Nanobody variants against a Sphingomonadaceae peptidase inhibitor I78 family protein

The nanobody covered a patch where a short helix lies beside strands bearing aliphatic and aromatic side chains. This surface belonged to the target, a peptidase inhibitor I78 family protein from Sphingomonadaceae. Every structure and outcome here was computed, and none was measured.

Target sequence: MRYVATFTLLMLSSCATAQAGDPSNASNEGACRSEQLNQFVGQKADASVGAKMLEVSGARVLRWVAPGMAVTMDFRADRLTVTYDAAYMITQVSCG

Starting nanobody: QVQLVESGGGSVQAGGSLRLSCAASGNIGIIFAMGWFRQGPGKEREGVASIRSYDGKTYYTDSVKGRFTISQDNAKNTIYLQMNSLKPEDTAMYFCAGISTYPARYDDPSDYDYWGRGTQVTVSS

Computed backbone of the complex, before any changes:
Amino acid sequence: MRYVATFTLLMLSSCATAQAGDPSNASNEGACRSEQLNQFVGQKADASVGAKMLEVSGARVLRWVAPGMAVTMDFRADRLTVTYDAAYMITQVSCG
Amino acid sequence: QVQLVESGGGSVQAGGSLRLSCAASGNIGIIFAMGWFRQGPGKEREGVASIRSYDGKTYYTDSVKGRFTISQDNAKNTIYLQMNSLKPEDTAMYFCAGISTYPARYDDPSDYDYWGRGTQVTVSS
Repeated sequence: MRYVATFTLLMLSSCATAQAGDPSNASNEGACRSEQLNQFVGQKADASVGAKMLEVSGARVLRWVAPGMAVTMDFRADRLTVTYDAAYMITQVSCG
Repeated sequence: QVQLVESGGGSVQAGGSLRLSCAASGNIGIIFAMGWFRQGPGKEREGVASIRSYDGKTYYTDSVKGRFTISQDNAKNTIYLQMNSLKPEDTAMYFCAGISTYPARYDDPSDYDYWGRGTQVTVSS
């Protein structure tokens, strides 16, 4: 300590991000992998399927895209974007 | 297009019980969580309880822990709030709400995409 103060401070800086116990503080560490996502096309768009897609892809964030919904042009490496049709069936699953 | 309809509100004396129901209809499969919020006269809307649809995890604000229980019946697309040991400070308009995005802060009304019209709960001393 006394000598170790080579340390500067403060330190824990990056860790002070929104630690609400919910993974909402995702910093892109859970990068989305797309290799096994085609299996979900044609399945019903629902939260249990969404949870499976998150697990398979490693993504930390999911957004649903309804028919006619405008999507933002931002890119997030940790996000699943899941598009469904008017019959509530998944038509596309992609990372971004 | 998700519609949420609350019922079960009313007047009750302190110490009494009420059970609120929220029936969901429309494209409800994409909802990751549902919850109850309340707003008293002149107060901000505050989270009361929430439940994640796919694993049943719950959250309660501290003032209702041990008195209120949230539950879901997925066959009826309905969540419930059992309110026991009611106090005058529980008097509020109670709203059902739903989230279709992940992740979310389940006690933050700004993260909820769908809202019901509310049901009044009045607790008299």

Numbering ran sequentially along each chain, without an antibody scheme. In the binder's CDR1, Asn27 met target Tyr84 and Tyr88, Gly29 made a backbone hydrogen bond to Ala47, and Ile30 and Phe32 lay against Trp64. Tyr54 of CDR2 rested on the helix, while Ser100, Tyr102 and Pro103 of CDR3 followed the target from Arg60 to Trp64. All mutations were in the binder, each variant being built on and compared with the current lead.

Variant 1. Ser100 to Asp with Pro103 to Leu was predicted to be beneficial, and both were carried forward. Position 100 kept its backbone hydrogen bond to target Trp64, and Leu103 lay against target Val61 as proline had. Binder Tyr102 gained packing against Leu62, while binder Asn27 lost its hydrogen bond to Tyr84. CDR3 may have settled better along the strand, but neither mutation could be credited alone.

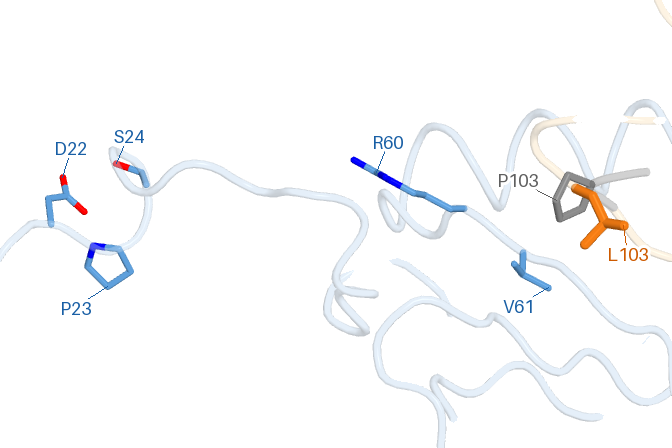
Pro103 to Leu near target Arg60 and Val61, with the old side chain gray, the new one orange and target residues blue. The close-ups each come from a single predicted structure, whose polar contacts are dashed; only those that persist from model to model count as bonds in the text.

Variant 2. Ile30 to Arg with Phe32 to Leu was far inferior by the score. In the current lead, Ile30 touched target Ala45 and Trp64, and Phe32 sat among Ala47, Gly50, Leu62 and Trp64. The variant could not be placed reliably, so its contacts were unknown. Adding a charge and removing a ring plausibly suited this nonpolar patch poorly.

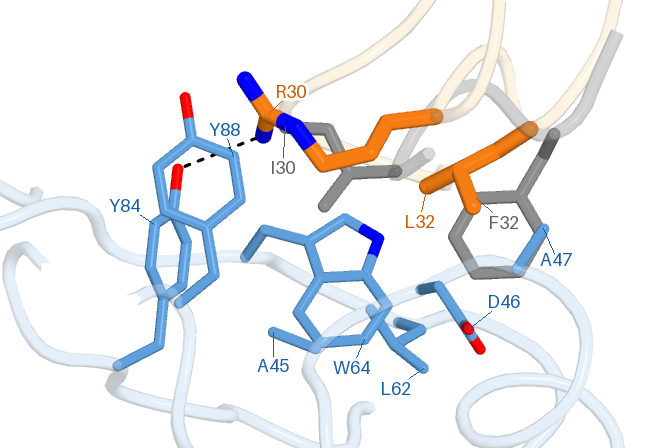
Ile30 to Arg and Phe32 to Leu, with target Ala45, Ala47, Leu62 and Trp64.

Variant 3. Combining Ile30 to Lys and Ser53 to Phe was predicted to be strongly deleterious. Lys30 kept the backbone bond and packing with target Trp64, but exchanged Ala45 for Tyr84. Phe53 found no stable partner where serine had grazed Ala47, and neighboring binder Tyr54 lost Ala47 and Ser48. Either a charge among aromatic rings or extra bulk in CDR2 could have been responsible.

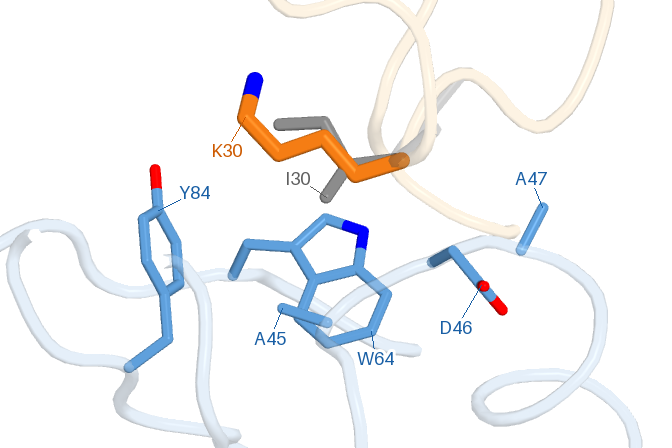
Ile30 to Lys near target Ala45, Trp64 and Tyr84, with the old binder laid onto the new pose.

Variant 4. Phe32 to Met with Ala104 to Tyr scored as greatly inferior. Of the ring's target partners, methionine retained only Ala47, giving up Gly50, Leu62 and Trp64. Position 104 still only brushed Arg60. Binder Asn27 gained a hydrogen bond to Tyr88, and Tyr54 lost Ser48. The likeliest cost was a flexible chain failing to span helix and strand as the ring had.

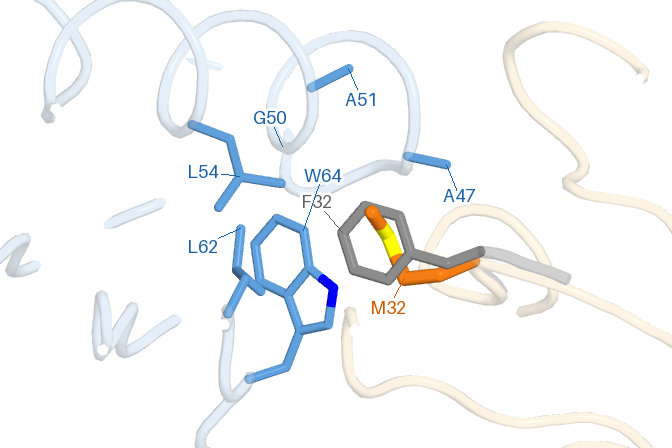
Phe32 to Met among target Ala47, Gly50, Leu62 and Trp64.

Variant 5. Ile30 to Leu, made alone, was superior by the score and joined the current lead. Leucine preserved the contacts with target Ala45 and Trp64, backbone bond included, and also reached Tyr84 and Tyr88. Binder Asn27 gained a hydrogen bond to Tyr88, although Tyr54 lost Ala47. Branching farther from the backbone apparently let the same nonpolar volume fit the aromatic cluster better.

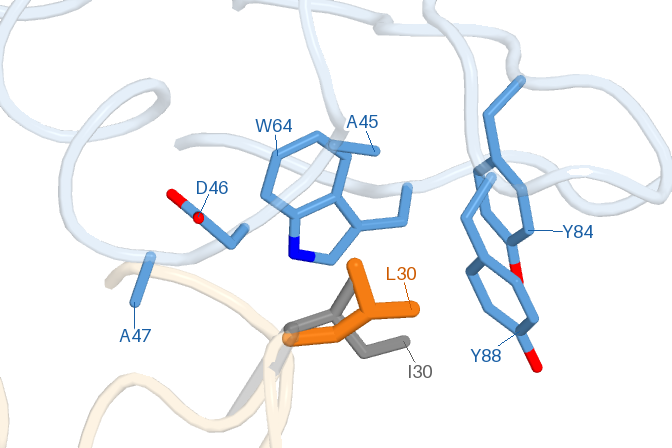
Ile30 to Leu beside target Ala45, Trp64, Tyr84 and Tyr88.

Variant 6. Lys57 to Arg with Thr101 to Phe was predicted to be deleterious. Neither residue at 57 held a target contact. Thr101 had skimmed target Val61 and Leu62, whereas phenylalanine pressed against Val61 and Arg63, and binder Tyr54 regained Ala47. These added contacts did not explain the decline.

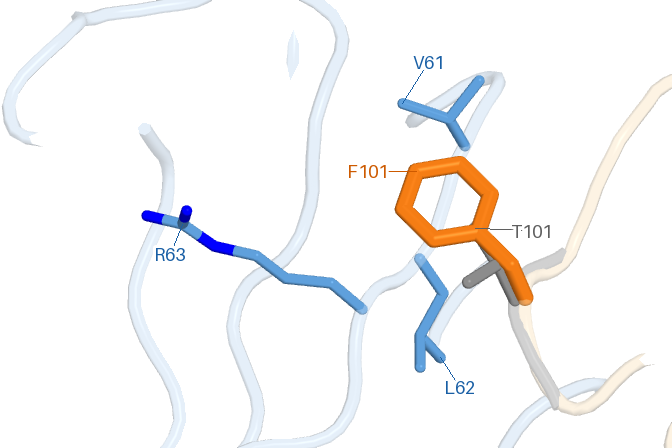
Thr101 to Phe beside target Val61, Leu62 and Arg63.

Variant 7. For Tyr54 to Phe with Ala104 to Asn, the prediction was neutral, and the current lead stood. Without its hydroxyl, the ring at 54 stayed on target Ala51 and traded Ser48 for Ala47. Asn104, like alanine, hardly reached Arg60. The helix seemed to accept either ring.

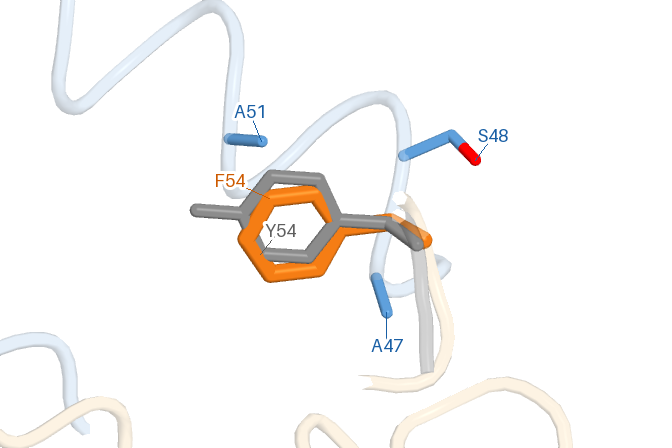
Tyr54 to Phe near target Ala47, Ser48 and Ala51.

Variant 8. Phe32 to Ala with Leu103 to Ile was predicted to be severely deleterious. No dependable binding pose emerged. Alanine removed the ring that had filled the space between the target's helix and Trp64. That probably mattered more than exchanging isomers beside target Val61, although the mutations were not separated.

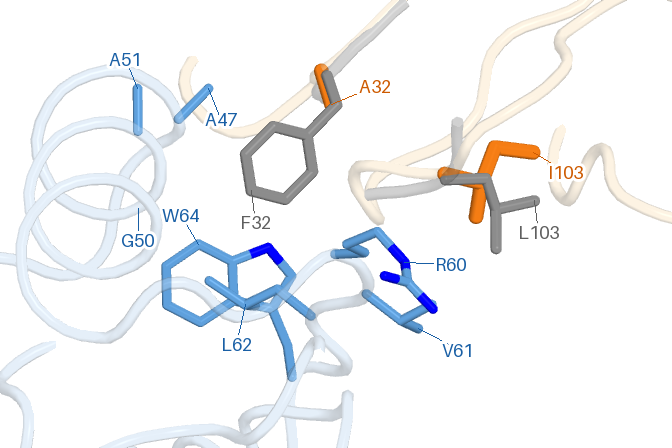
Phe32 to Ala and Leu103 to Ile near target Ala47, Val61 and Trp64, with the variant laid onto the earlier design's pose.

Variant 9. Leu30 to Thr and Tyr102 to Leu together were far inferior by the score. The small, polar threonine held none of leucine's contacts, and the pose shifted: binder Asn27 left Tyr88, and Gly29 lost its bond to Ala47. Leu102 kept target Leu54 and Leu62 but exchanged Arg60 for Gly50. Target Arg60 gained a backbone bond with binder Ala104 and a salt bridge with Asp111. These gains apparently could not offset the loosening of CDR1.

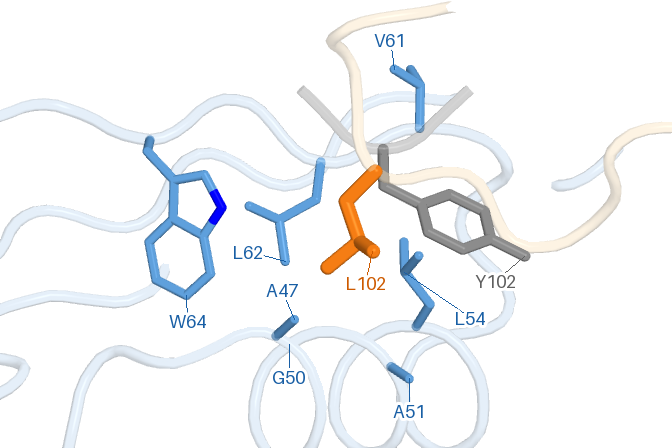
Tyr102 to Leu near target Gly50, Leu54 and Leu62.

Variant 10. Asn27 to Leu with Ile31 to Val was predicted to be deleterious. Leu27 still touched target Tyr88 but lacked asparagine's hydrogen bond, and binder Leu30 lost contact with that ring. Position 31 remained marginal to Ala47. The amide at 27 may have helped hold CDR1 against Tyr88.

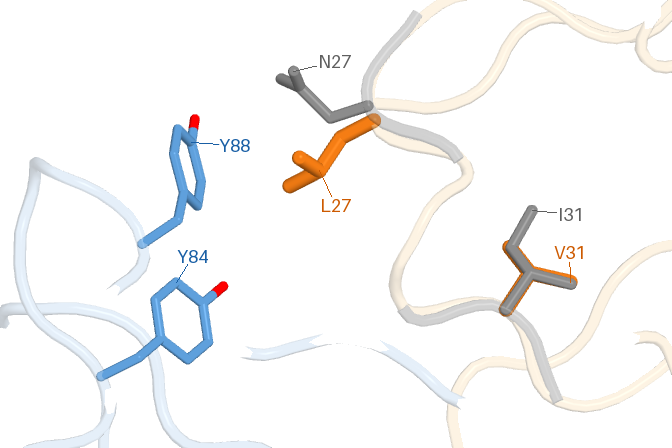
Asn27 to Leu and Ile31 to Val, with target Tyr84 and Tyr88.

Variant 11. On its own, Thr101 to Phe was inferior by the score. Threonine's light touch on target Val61 and Leu62 gave way to packing against Arg63. Binder Tyr54 gained Ala47, but Leu30 lost Tyr88, suggesting that the bulky ring disturbed the fit elsewhere. This mutation could account for the decline in variant 6, although Leu30 had kept Tyr88 there, leaving the mechanism uncertain.

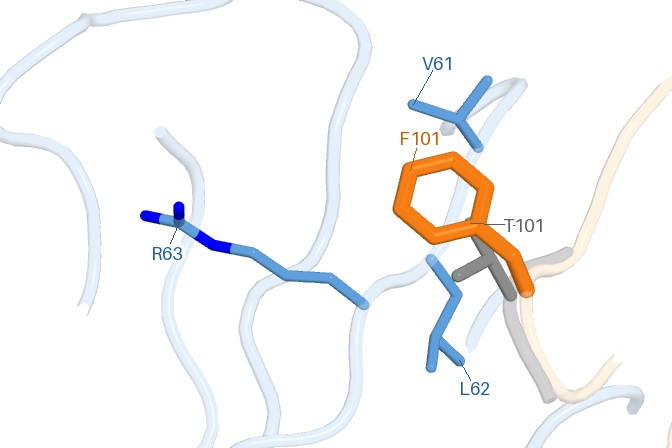
Thr101 to Phe alongside target Val61, Leu62 and Arg63.

Variant 12. Tyr102 to Val was predicted to be deleterious. Tyrosine had lain against target Leu54, Arg60 and Leu62 while pairing its backbone with Leu62. Valine lost all of this and touched only Val61, which binder Leu103 no longer reached. A short, beta-branched side chain seemed unable to seat this stretch of CDR3, whereas leucine in variant 9 had preserved the pairing.

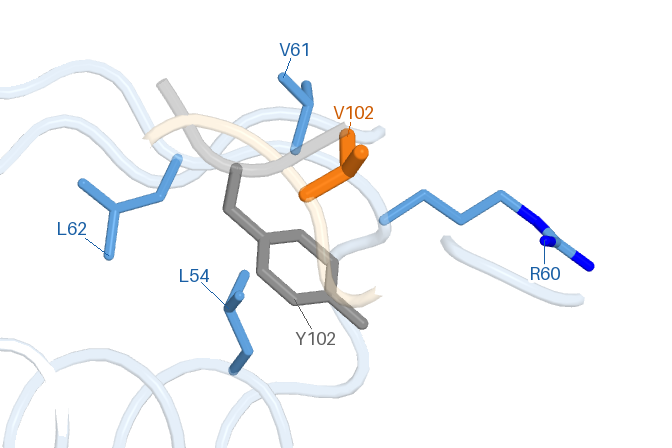
Tyr102 to Val with target Leu54, Arg60, Val61 and Leu62.

Variant 13. Gly29 to Ser came out neutral in the prediction and was not kept. The backbone bond to target Ala47 survived, and serine added contact with Asp46. There was evidently room for a small side chain, but little to gain from one.

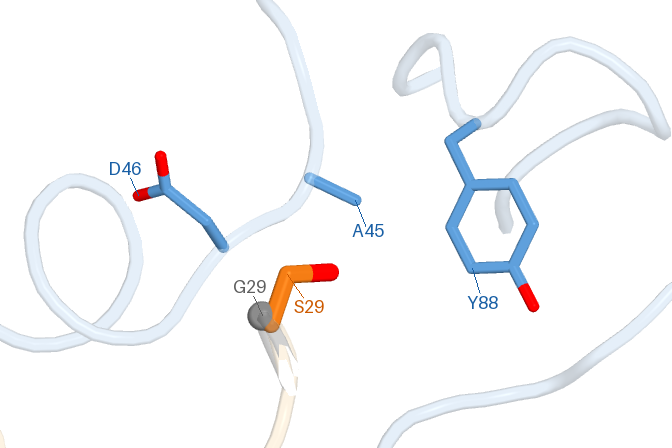
Gly29 to Ser near target Ala45, Asp46 and Tyr88.

Variant 14. Asn27 to Arg with Asp100 to Phe scored as inferior. Arginine stayed against target Tyr88 without the hydrogen bond, while Phe100 maintained the backbone bond to Trp64. As in variant 10, losing the bond at 27 was a plausible cause, but a second mutation again clouded the reading.

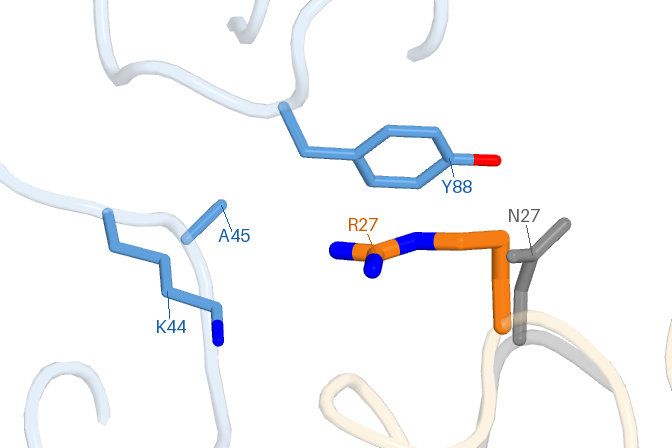
Asn27 to Arg near target Lys44, Ala45 and Tyr88.

Variant 15. Lys57 to Arg alone was predicted to be neutral, leaving the current lead unchanged. Both residues were positively charged, and neither engaged the target consistently. This supported Phe101 as the liability in variant 6.

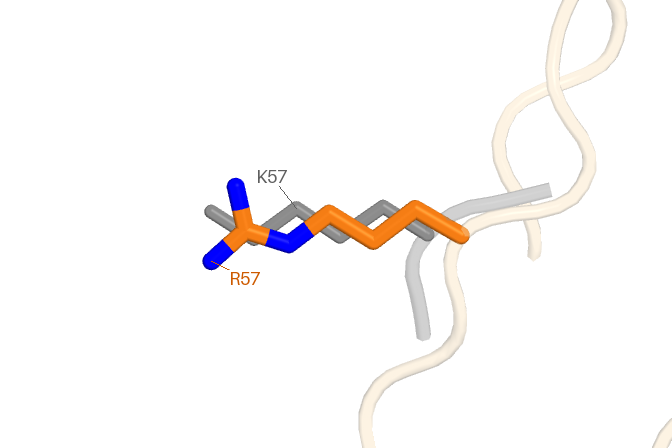
Lys57 to Arg, with no target residue close enough to be drawn.

Variant 16. Asp100 to Gly with Tyr106 to Phe was markedly inferior by the score. Gly100 lost the backbone bond to target Trp64 and only grazed that residue and Leu62, while binder Leu30 lost Tyr88. Position 106 had no lasting contact before or after. Since serine, aspartate and phenylalanine had all supported the bond, glycine's flexibility may have loosened the loop, though an internal effect of Phe106 remained possible.

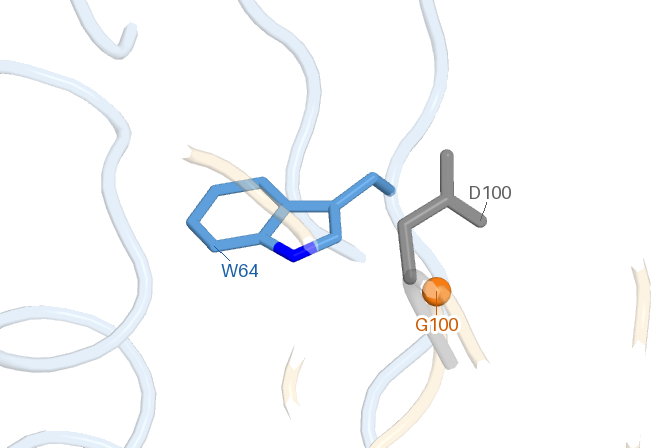
Asp100 to Gly beside target Trp64.

Variant 17. Phe32 to Tyr with Tyr102 to Val was predicted to be strongly deleterious. The binder had no trustworthy placement. Val102 alone had cost less and still allowed a pose, implying further harm from Tyr32. Its hydroxyl may have been hard to accommodate in the nonpolar space around target Gly50, Leu62 and Trp64.

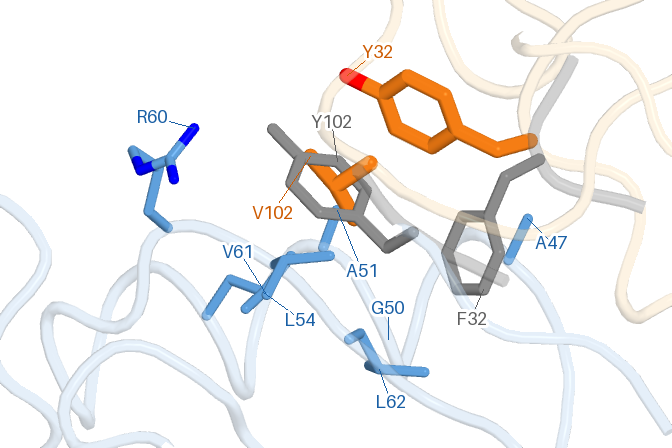
Phe32 to Tyr and Tyr102 to Val, with target Ala47, Gly50, Leu54 and Leu62.

Variant 18. Tyr54 to Phe with Asp100 to Val was superior by the score, and both were retained. Phe54 again exchanged target Ser48 for Ala47 while staying on Ala51, and Val100 kept the backbone bond to Trp64. The neutral result of variant 7 hinted at a contribution from valine, perhaps through its preference for an extended backbone. Neither mutation was tested alone, however, and the contacts did not settle the matter.

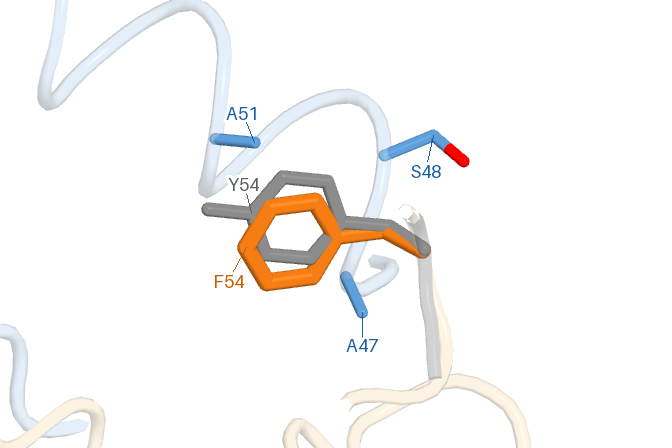
Tyr54 to Phe beside target Ala47, Ser48 and Ala51.

Variant 18 was the best design overall, far superior to the start by the score and with a confidently predicted interface. It carried Ile30 to Leu, Tyr54 to Phe, Ser100 to Val (by way of Asp) and Pro103 to Leu.

Final nanobody: QVQLVESGGGSVQAGGSLRLSCAASGNIGLIFAMGWFRQGPGKEREGVASIRSFDGKTYYTDSVKGRFTISQDNAKNTIYLQMNSLKPEDTAMYFCAGIVTYLARYDDPSDYDYWGRGTQVTVSS

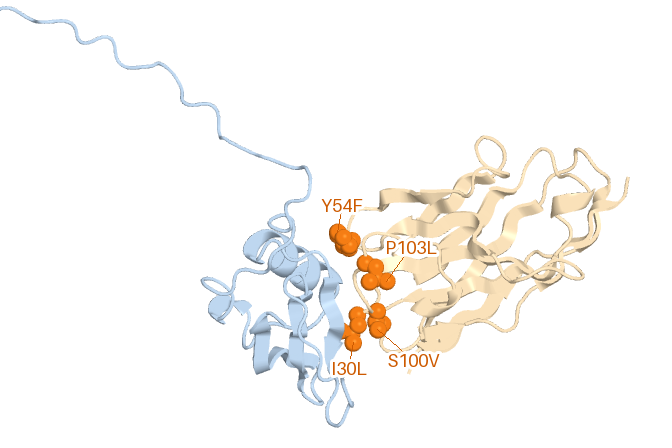
The whole final complex, with the target pale blue, the binder pale orange and side chains that differ from the start as orange spheres.

The predictions favored a nonpolar core framed by backbone hydrogen bonds. Binder Leu30 fitted against target Trp64, Tyr84 and Tyr88, Phe32 bridged helix and strand, and Asn27 offered a hydrogen bond to Tyr88. Binder positions 29, 100 and 102 bonded through their backbones to target Ala47, Trp64 and Leu62, respectively. These suited a small residue at 29, a non-glycine residue such as valine at 100, and tyrosine at 102. Binder Phe54 on the helix and Leu103 on target Val61 completed the interface.

The predictions disfavored phenylalanine at binder position 101 and valine at 102, each tested alone. On the less direct evidence of paired mutations, they also argued against charged or small polar residues at 30, replacing Phe32, losing the amide at 27, and glycine at 100.